# Nanobody replacements against the putative methyltransferase Rv1506c

Target, Rv1506c from Mycobacterium tuberculosis: MRIVNAADPFSINDLGCGYGALLDYLDARGFKTDYTGIDVSPEMVRAAALRFEGRANADFICAARIDREADYSVASGIFNVRLKSLDTEWCAHIEATLDMLNAASRRGFSFNCLTSYSDASKMRDDLYYADPCALFDLCKRRYSKSVALLHDYGLYEFTILVRKAS

Starting nanobody, numbered sequentially along the chain: EVQLVESGGGVVQPGGSLRLSCAASGFTLDGYSMYWYRQAAGIERELIAAILILKGPYYVDSVKGRFTISRDNSENTMYLQMNSLRAEDTGLYYCARVDPGSPPFGSLSVSLSWGQGTLVTVSS

The two are predicted to dock like this:
């Protein structure tokens, strides 16, 4: 969570939240959050809601969209499995999702992808390996002057952070 | 409001050339993926070319080497240069982009915003 630098409470959307691992991470580090997890899987959302029963200021929603504006949004692991989608279809999907993250985030958002710098012999046809420079450029052009590309960890993925002026 | 206006269609002989234009308003064309589709009589619209922000230019096999997609950001306009035209290239040509209201999560089928089309006729 390098996009968040303040000790003050903040609101956050977790798109593709699964069982709520990001909320565990935030709680373990003492962040005070108003958290909403969004996932398309009713099973994941139900399990996450049960797992965090009684946790104040945490909501889990089965949805295809982010319906509330927050200080930050995070999308982790949602752009990787393309299955048999054409490049034209998958690229349109990514772009529409990034526009949604930007619209739902007052202060910034982050996301990760598998990298096109992966070993070609190990690449899978059902996965999408993004060009980190192309996504960085898109974010600079559409969303903010303040964009970070983090590719100094893990050989197979990168993270982009978009900070918005408040 | 997103608006796309195609122009530059006309009648041309086989082997000839045409340059189509797609003038955009309501958004800055720079930074968005843009698409060219065509529709022959009695057939569904088909994608033929795109500028994909994340992957670069894309062409279907039937037009590779003959058509070139490009854009001029200062004019907020996309182009399709069509060379070595064939009778089967006859049809209505549309430019498109992803509809701003399209639902992205949980679906791979996004809605497109279209222009009105420009007619290309290739005949001797």

All structures and binding outcomes here are computed predictions, not assay measurements.

## 1. Y32->D

Binder Y32, in CDR1, rests against target R142. Y32->D is predicted to render the binder far less sticky than the template, the best design so far, which stays unchanged. No reliable pose emerges. The aromatic ring probably provides packing that a short acid cannot, even beside an arginine.

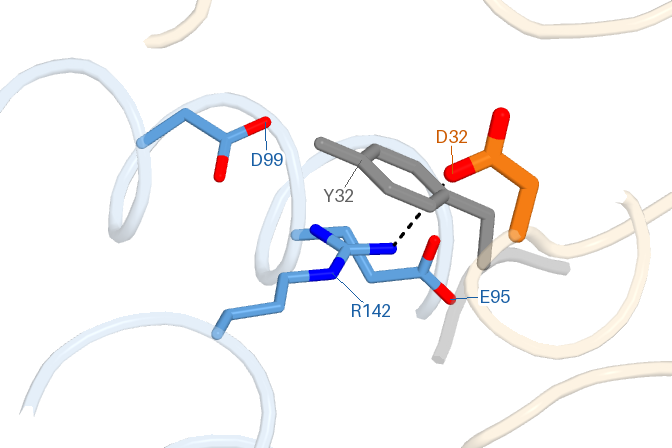
Y32->D, with the old side chain gray, the new one orange, and target E95, D99 and R142 blue. Only one of the repeated predictions is pictured each time, with dashes for its possible hydrogen bonds; some don't hold up in repeat predictions, and the text doesn't count them.

## 2. S107->L

Binder S107, in CDR3, grazes target H93. The computed binding call for S107->L is essentially no change, so serine stays. Leucine finds no lasting partner, suggesting that its extra hydrophobic surface goes unused.

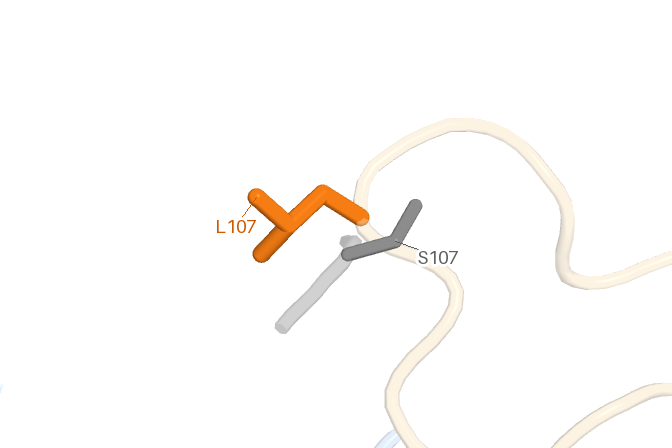
Close-up of S107->L in the binder.

## 3. S33->N

Binder S33, in CDR1, hydrogen-bonds to target E95 through both backbone and side chain. One would expect the S33->N variant to bind about as tightly as the template, which stands. Asparagine keeps a side-chain bond to E95 and trades the backbone bond for one to the main chain of target C91, apparently an even exchange.

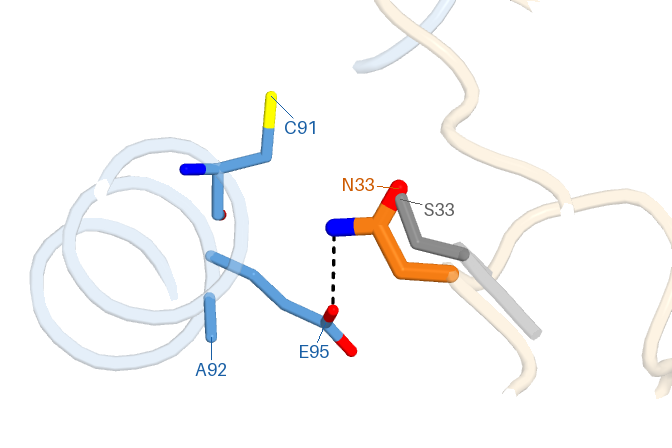
S33->N with target C91, A92 and E95.

## 4. K55->Y

Binder K55, in CDR2, only brushes target D87, C91 and Y128. The predicted verdict on K55->Y is beneficial, and it enters the template. Tyrosine hydrogen-bonds to target R82 and lies against D87 and C91. A neutral ring likely suits this spot because it adds packing without placing a positive charge near R82.

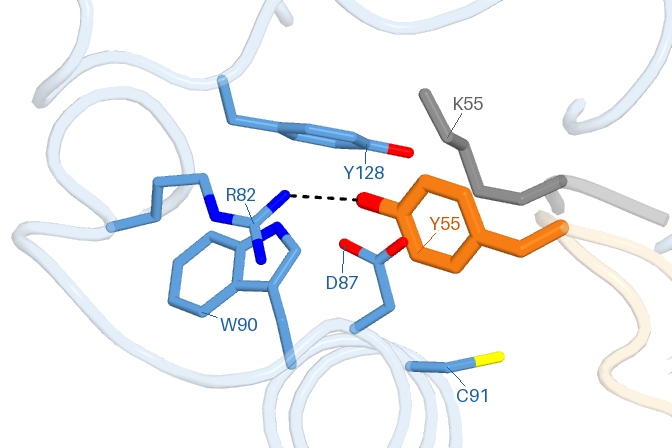
K55->Y with target R82, D87, W90, C91 and Y128.

## 5. V98->I and P104->A

In CDR3, binder V98 touches target A92 and A96. Binder P104 touches target A96, T97 and M100, and its backbone bonds to H93. Together, V98->I and P104->A render the binder stickier in the prediction, and both carry forward. I98 meets target A92 and E95, while A104 retains H93 and A96. Longer reach or a freer loop may help, but neither replacement can be credited alone.

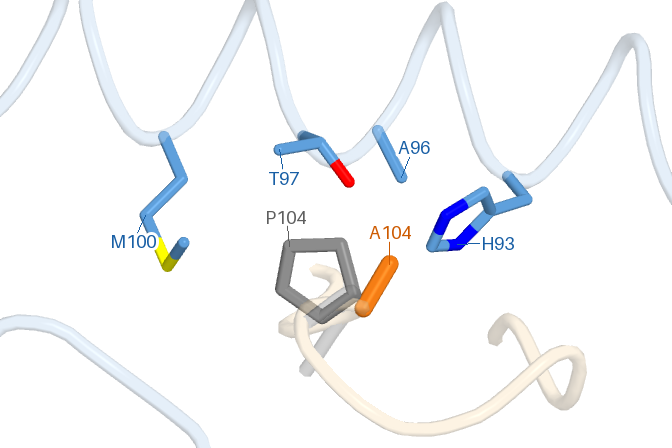
P104->A with target H93, A96, T97 and M100.

## 6. F105->L

Binder F105, in CDR3, nestles among target L15, D39, V40, A64 and I78, with a backbone hydrogen bond to A64. For F105->L, the modelled binding call is about even, and the template keeps phenylalanine. Leucine preserves that bond and the packing with L15, V40 and A64, so a smaller hydrophobic group seems sufficient.

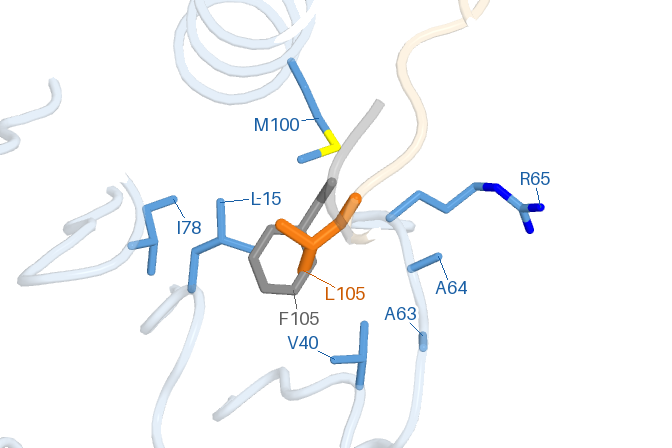
F105->L with target residues including L15, V40, A64 and I78.

## 7. Y35->V

Binder Y35, in CDR1, makes only glancing contact with target T88, A92 and E95. One would expect the Y35->V variant to bind far more weakly, and it is dropped. The binder cannot be placed with confidence. Such light contacts do not explain the loss; the ring may instead support the binder's own loops.

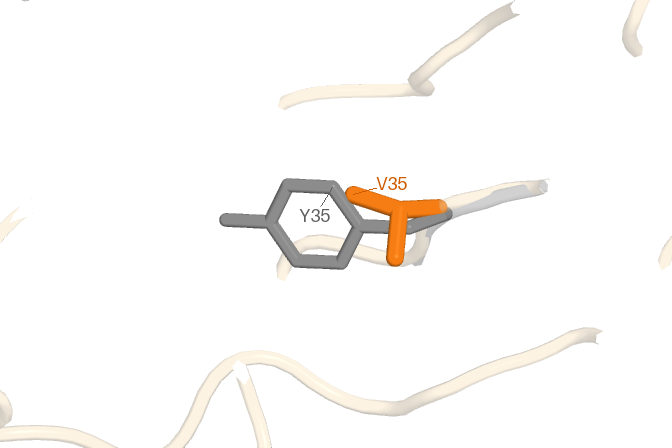
Y35->V, with the previous binder overlaid on the new pose.

## 8. V110->D

Binder V110, in CDR3, leans on target A92. The computed verdict on V110->D is inconsequential, and valine remains. Aspartate holds no stable contact, while small contacts come and go elsewhere. This position appears peripheral.

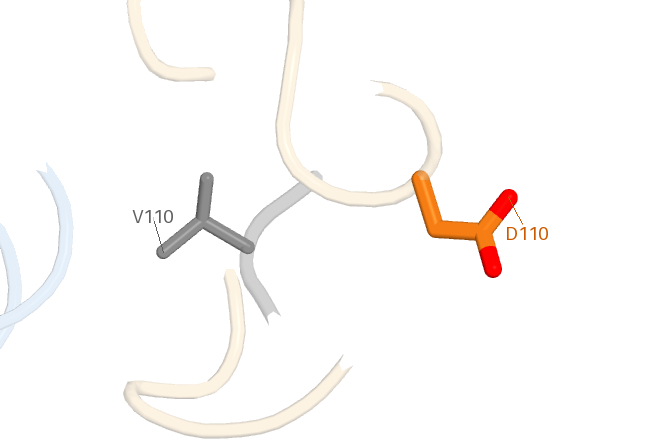
V110->D, with the previous binder overlaid on the new pose.

## 9. P103->G

Binder P103, in CDR3, sits against target R65. P103->G is predicted to make the binder stickier and joins the template. The backbones of binder G103 and G101 now hydrogen-bond to R65, although binder A104 loses its hold on target H93 and A96. Removing the proline ring plausibly lets the loop turn its backbone toward the arginine.

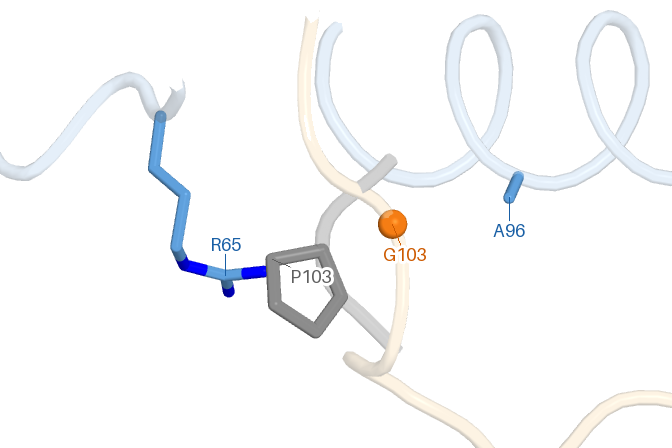
P103->G with target R65 and A96.

## 10. Y55->R

Binder Y55 hydrogen-bonds to target R82 and covers D87 and C91. The predicted binding call for Y55->R is a loss, so tyrosine stays. Arginine forms a salt bridge with target D87, touches C91 and Y128, and bonds to the Y129 backbone. It also brings positive charge close to R82, which may outweigh those gains.

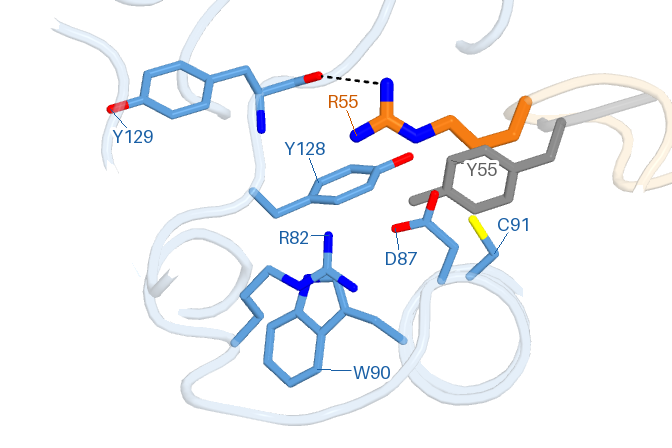
Y55->R with target R82, D87, W90, C91, Y128 and Y129.

## 11. S102->W

Binder S102, in CDR3, just reaches target R65. One would expect much weaker binding from the S102->W variant, and the template stands. No trustworthy pose results. A bulky indole may disrupt the turn that presents binder G101 and G103 to R65.

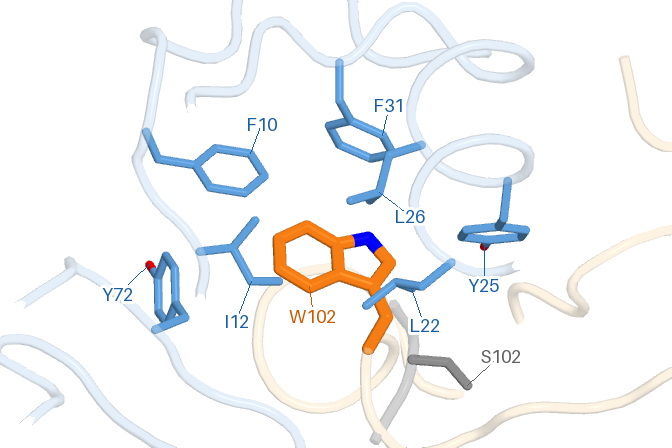
S102->W, with the previous binder overlaid on the new pose, near target residues including F10, Y25 and F31.

## 12. A104->F

Binder A104 lightly touches target A64, R65 and H93. The modelled verdict on A104->F is strongly detrimental, and alanine is kept. The pose is too uncertain to assign contacts. A large ring may be hard to accommodate where CDR3 runs close to the target.

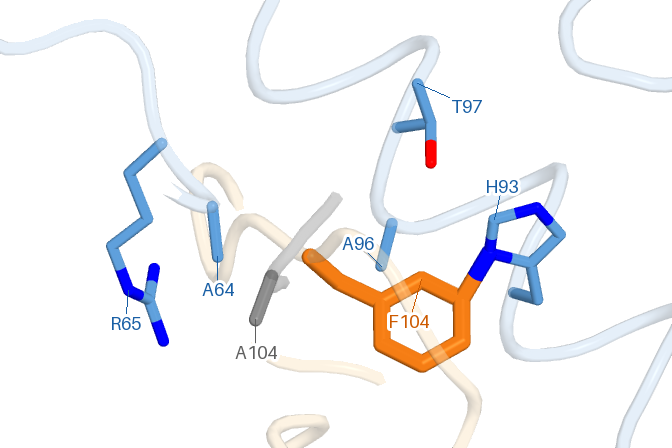
A104->F with target A64, R65, H93, A96 and T97.

## 13. Y55->W

Binder Y55 lies on target D87 and C91 and bonds to R82. Y55->W leaves the binder's predicted stickiness about the same and is not adopted. Tryptophan gives up the hydrogen bond but spreads across target D87, W90, C91 and Y128. Broader aromatic packing seems to compensate.

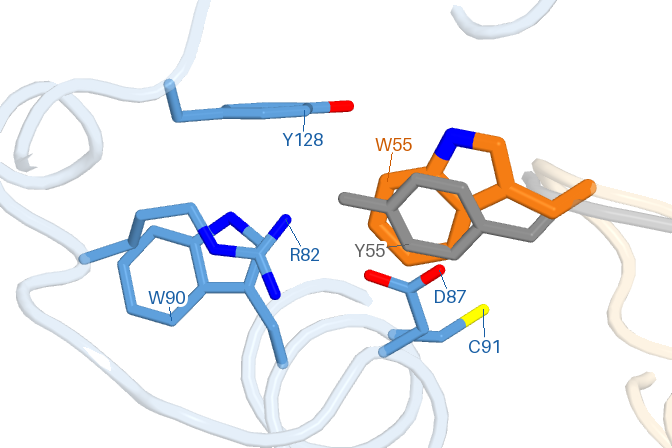
Y55->W with target R82, D87, W90, C91 and Y128.

## 14. Y32->D

Binder Y32 still rests on target R142 in the current template. The computed binding call for Y32->D is a large loss, and it is discarded. Again no dependable pose appears, suggesting that the gains in CDR2 and CDR3 cannot make up for this ring.

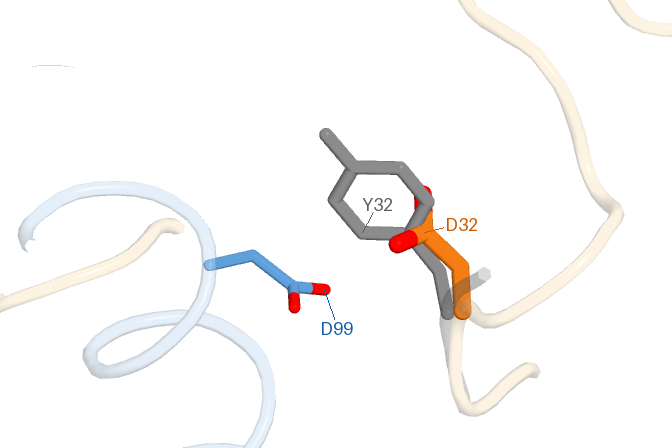
Y32->D with target D99, the previous binder overlaid on the new pose.

## 15. Y55->K

This replacement restores the starting lysine where binder Y55 engages target R82, D87 and C91. One would expect the Y55->K variant to bind more weakly, so the template holds. Lysine forms a salt bridge with D87 and touches C91, but the R82 bond is gone. As with arginine, ion pairing seems a poor substitute for a neutral ring.

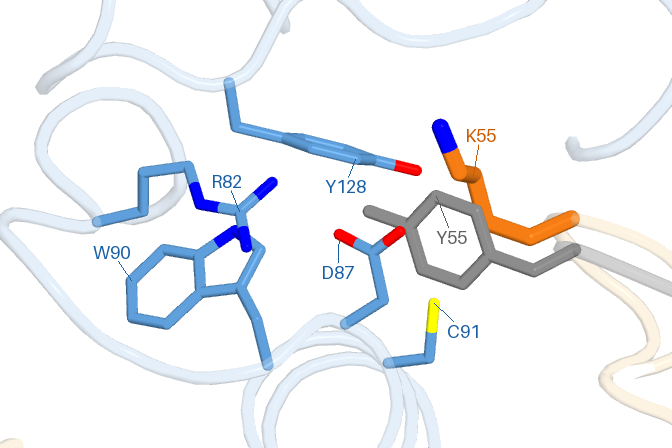
Y55->K with target R82, D87, W90, C91 and Y128.

## 16. Y32->D and I53->V

Binder Y32 contacts target R142, and binder I53, in CDR2, contacts target E95 and L138. The predicted verdict on Y32->D with I53->V is severely detrimental, and neither is kept. The complex has no convincing arrangement. Y32->D does comparable damage alone, so the effect of I53->V remains unknown.

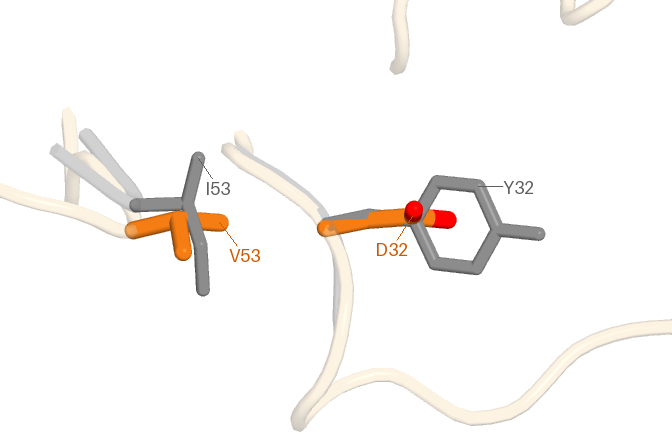
Y32->D and I53->V, with the previous binder overlaid on the new pose.

## 17. I53->F and A104->F

Binder I53 presses on target E95 and L138, while binder A104 skims target A64, R65 and H93. I53->F with A104->F renders the binder less sticky in the prediction, and the template stands. F53 meets target D137, L138 and R141, and F104 lies against A64 and R65. The loss is milder than with A104->F alone, so a ring can fit at 104, though the contacts do not explain why it does here.

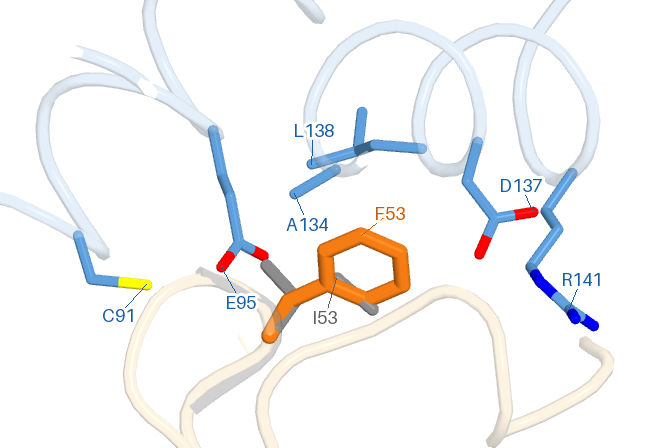
I53->F with target residues including E95, D137, L138 and R141.

## 18. S107->Q

Binder S107 now hydrogen-bonds to target H93 through its backbone. The modelled binding call for S107->Q is no real change, and serine stays. Glutamine makes the same bond. Together with the leucine trial, this suggests that the side chain matters little.

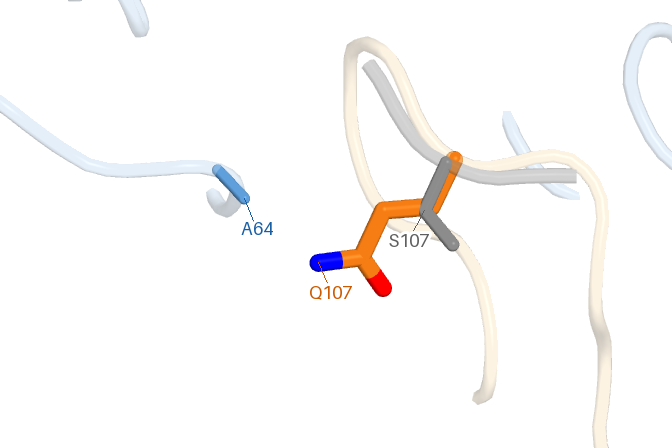
S107->Q with target A64.

## 19. G31->A

Binder G31, in CDR1, makes a backbone hydrogen bond to target R142. One would expect the G31->A variant to bind slightly more tightly, and it becomes the template. Alanine keeps the bond and adds contact with target R141, a little extra packing that may explain the small gain.

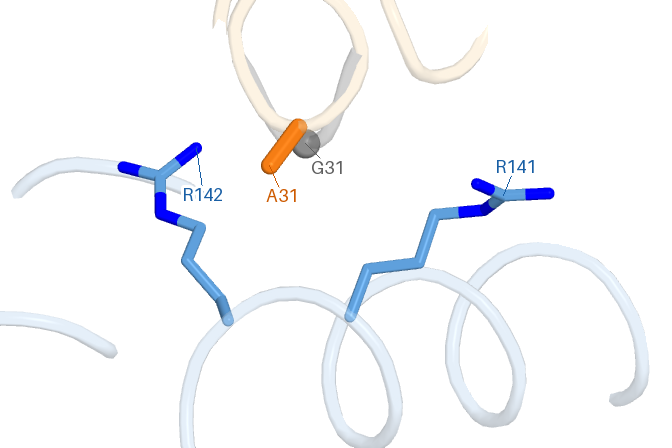
G31->A with target R141 and R142.

## The final template and what the target favors

Best design overall: EVQLVESGGGVVQPGGSLRLSCAASGFTLDAYSMYWYRQAAGIERELIAAILILYGPYYVDSVKGRFTISRDNSENTMYLQMNSLRAEDTGLYYCARIDPGSGAFGSLSVSLSWGQGTLVTVSS

It carries G31->A, K55->Y, V98->I, P103->G and P104->A. Its predicted binding is far better than that of the starting nanobody, with moderate confidence in the modelled interface.

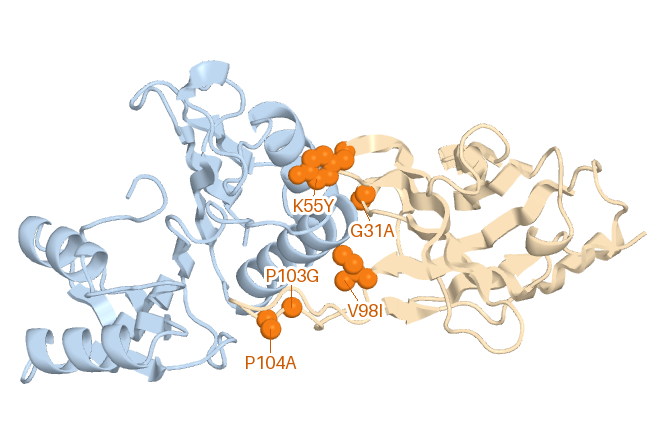
The final complex, with the target pale blue, the binder pale orange, and side chains that differ from the start as orange spheres.

In CDR1, the predictions favor keeping Y32 against target R142, Y35 despite its sparse contacts, and a small hydrogen-bonding residue at 33 facing target E95. Alanine is slightly preferred at 31. In CDR2, they favor tyrosine or tryptophan at 55, beside the hydrophobic L52, I53 and L54 that lie along the target's helices.

In CDR3, they favor I98 together with A104, glycine at 103 for backbone bonding to target R65, and phenylalanine or leucine at 105 against target L15, V40 and A64. Binder positions 107 and 110 tolerate the replacements tried. The predictions argue against aspartate at binder position 32, valine at 35, positive charge at 55, and large aromatic groups at 102 or 104.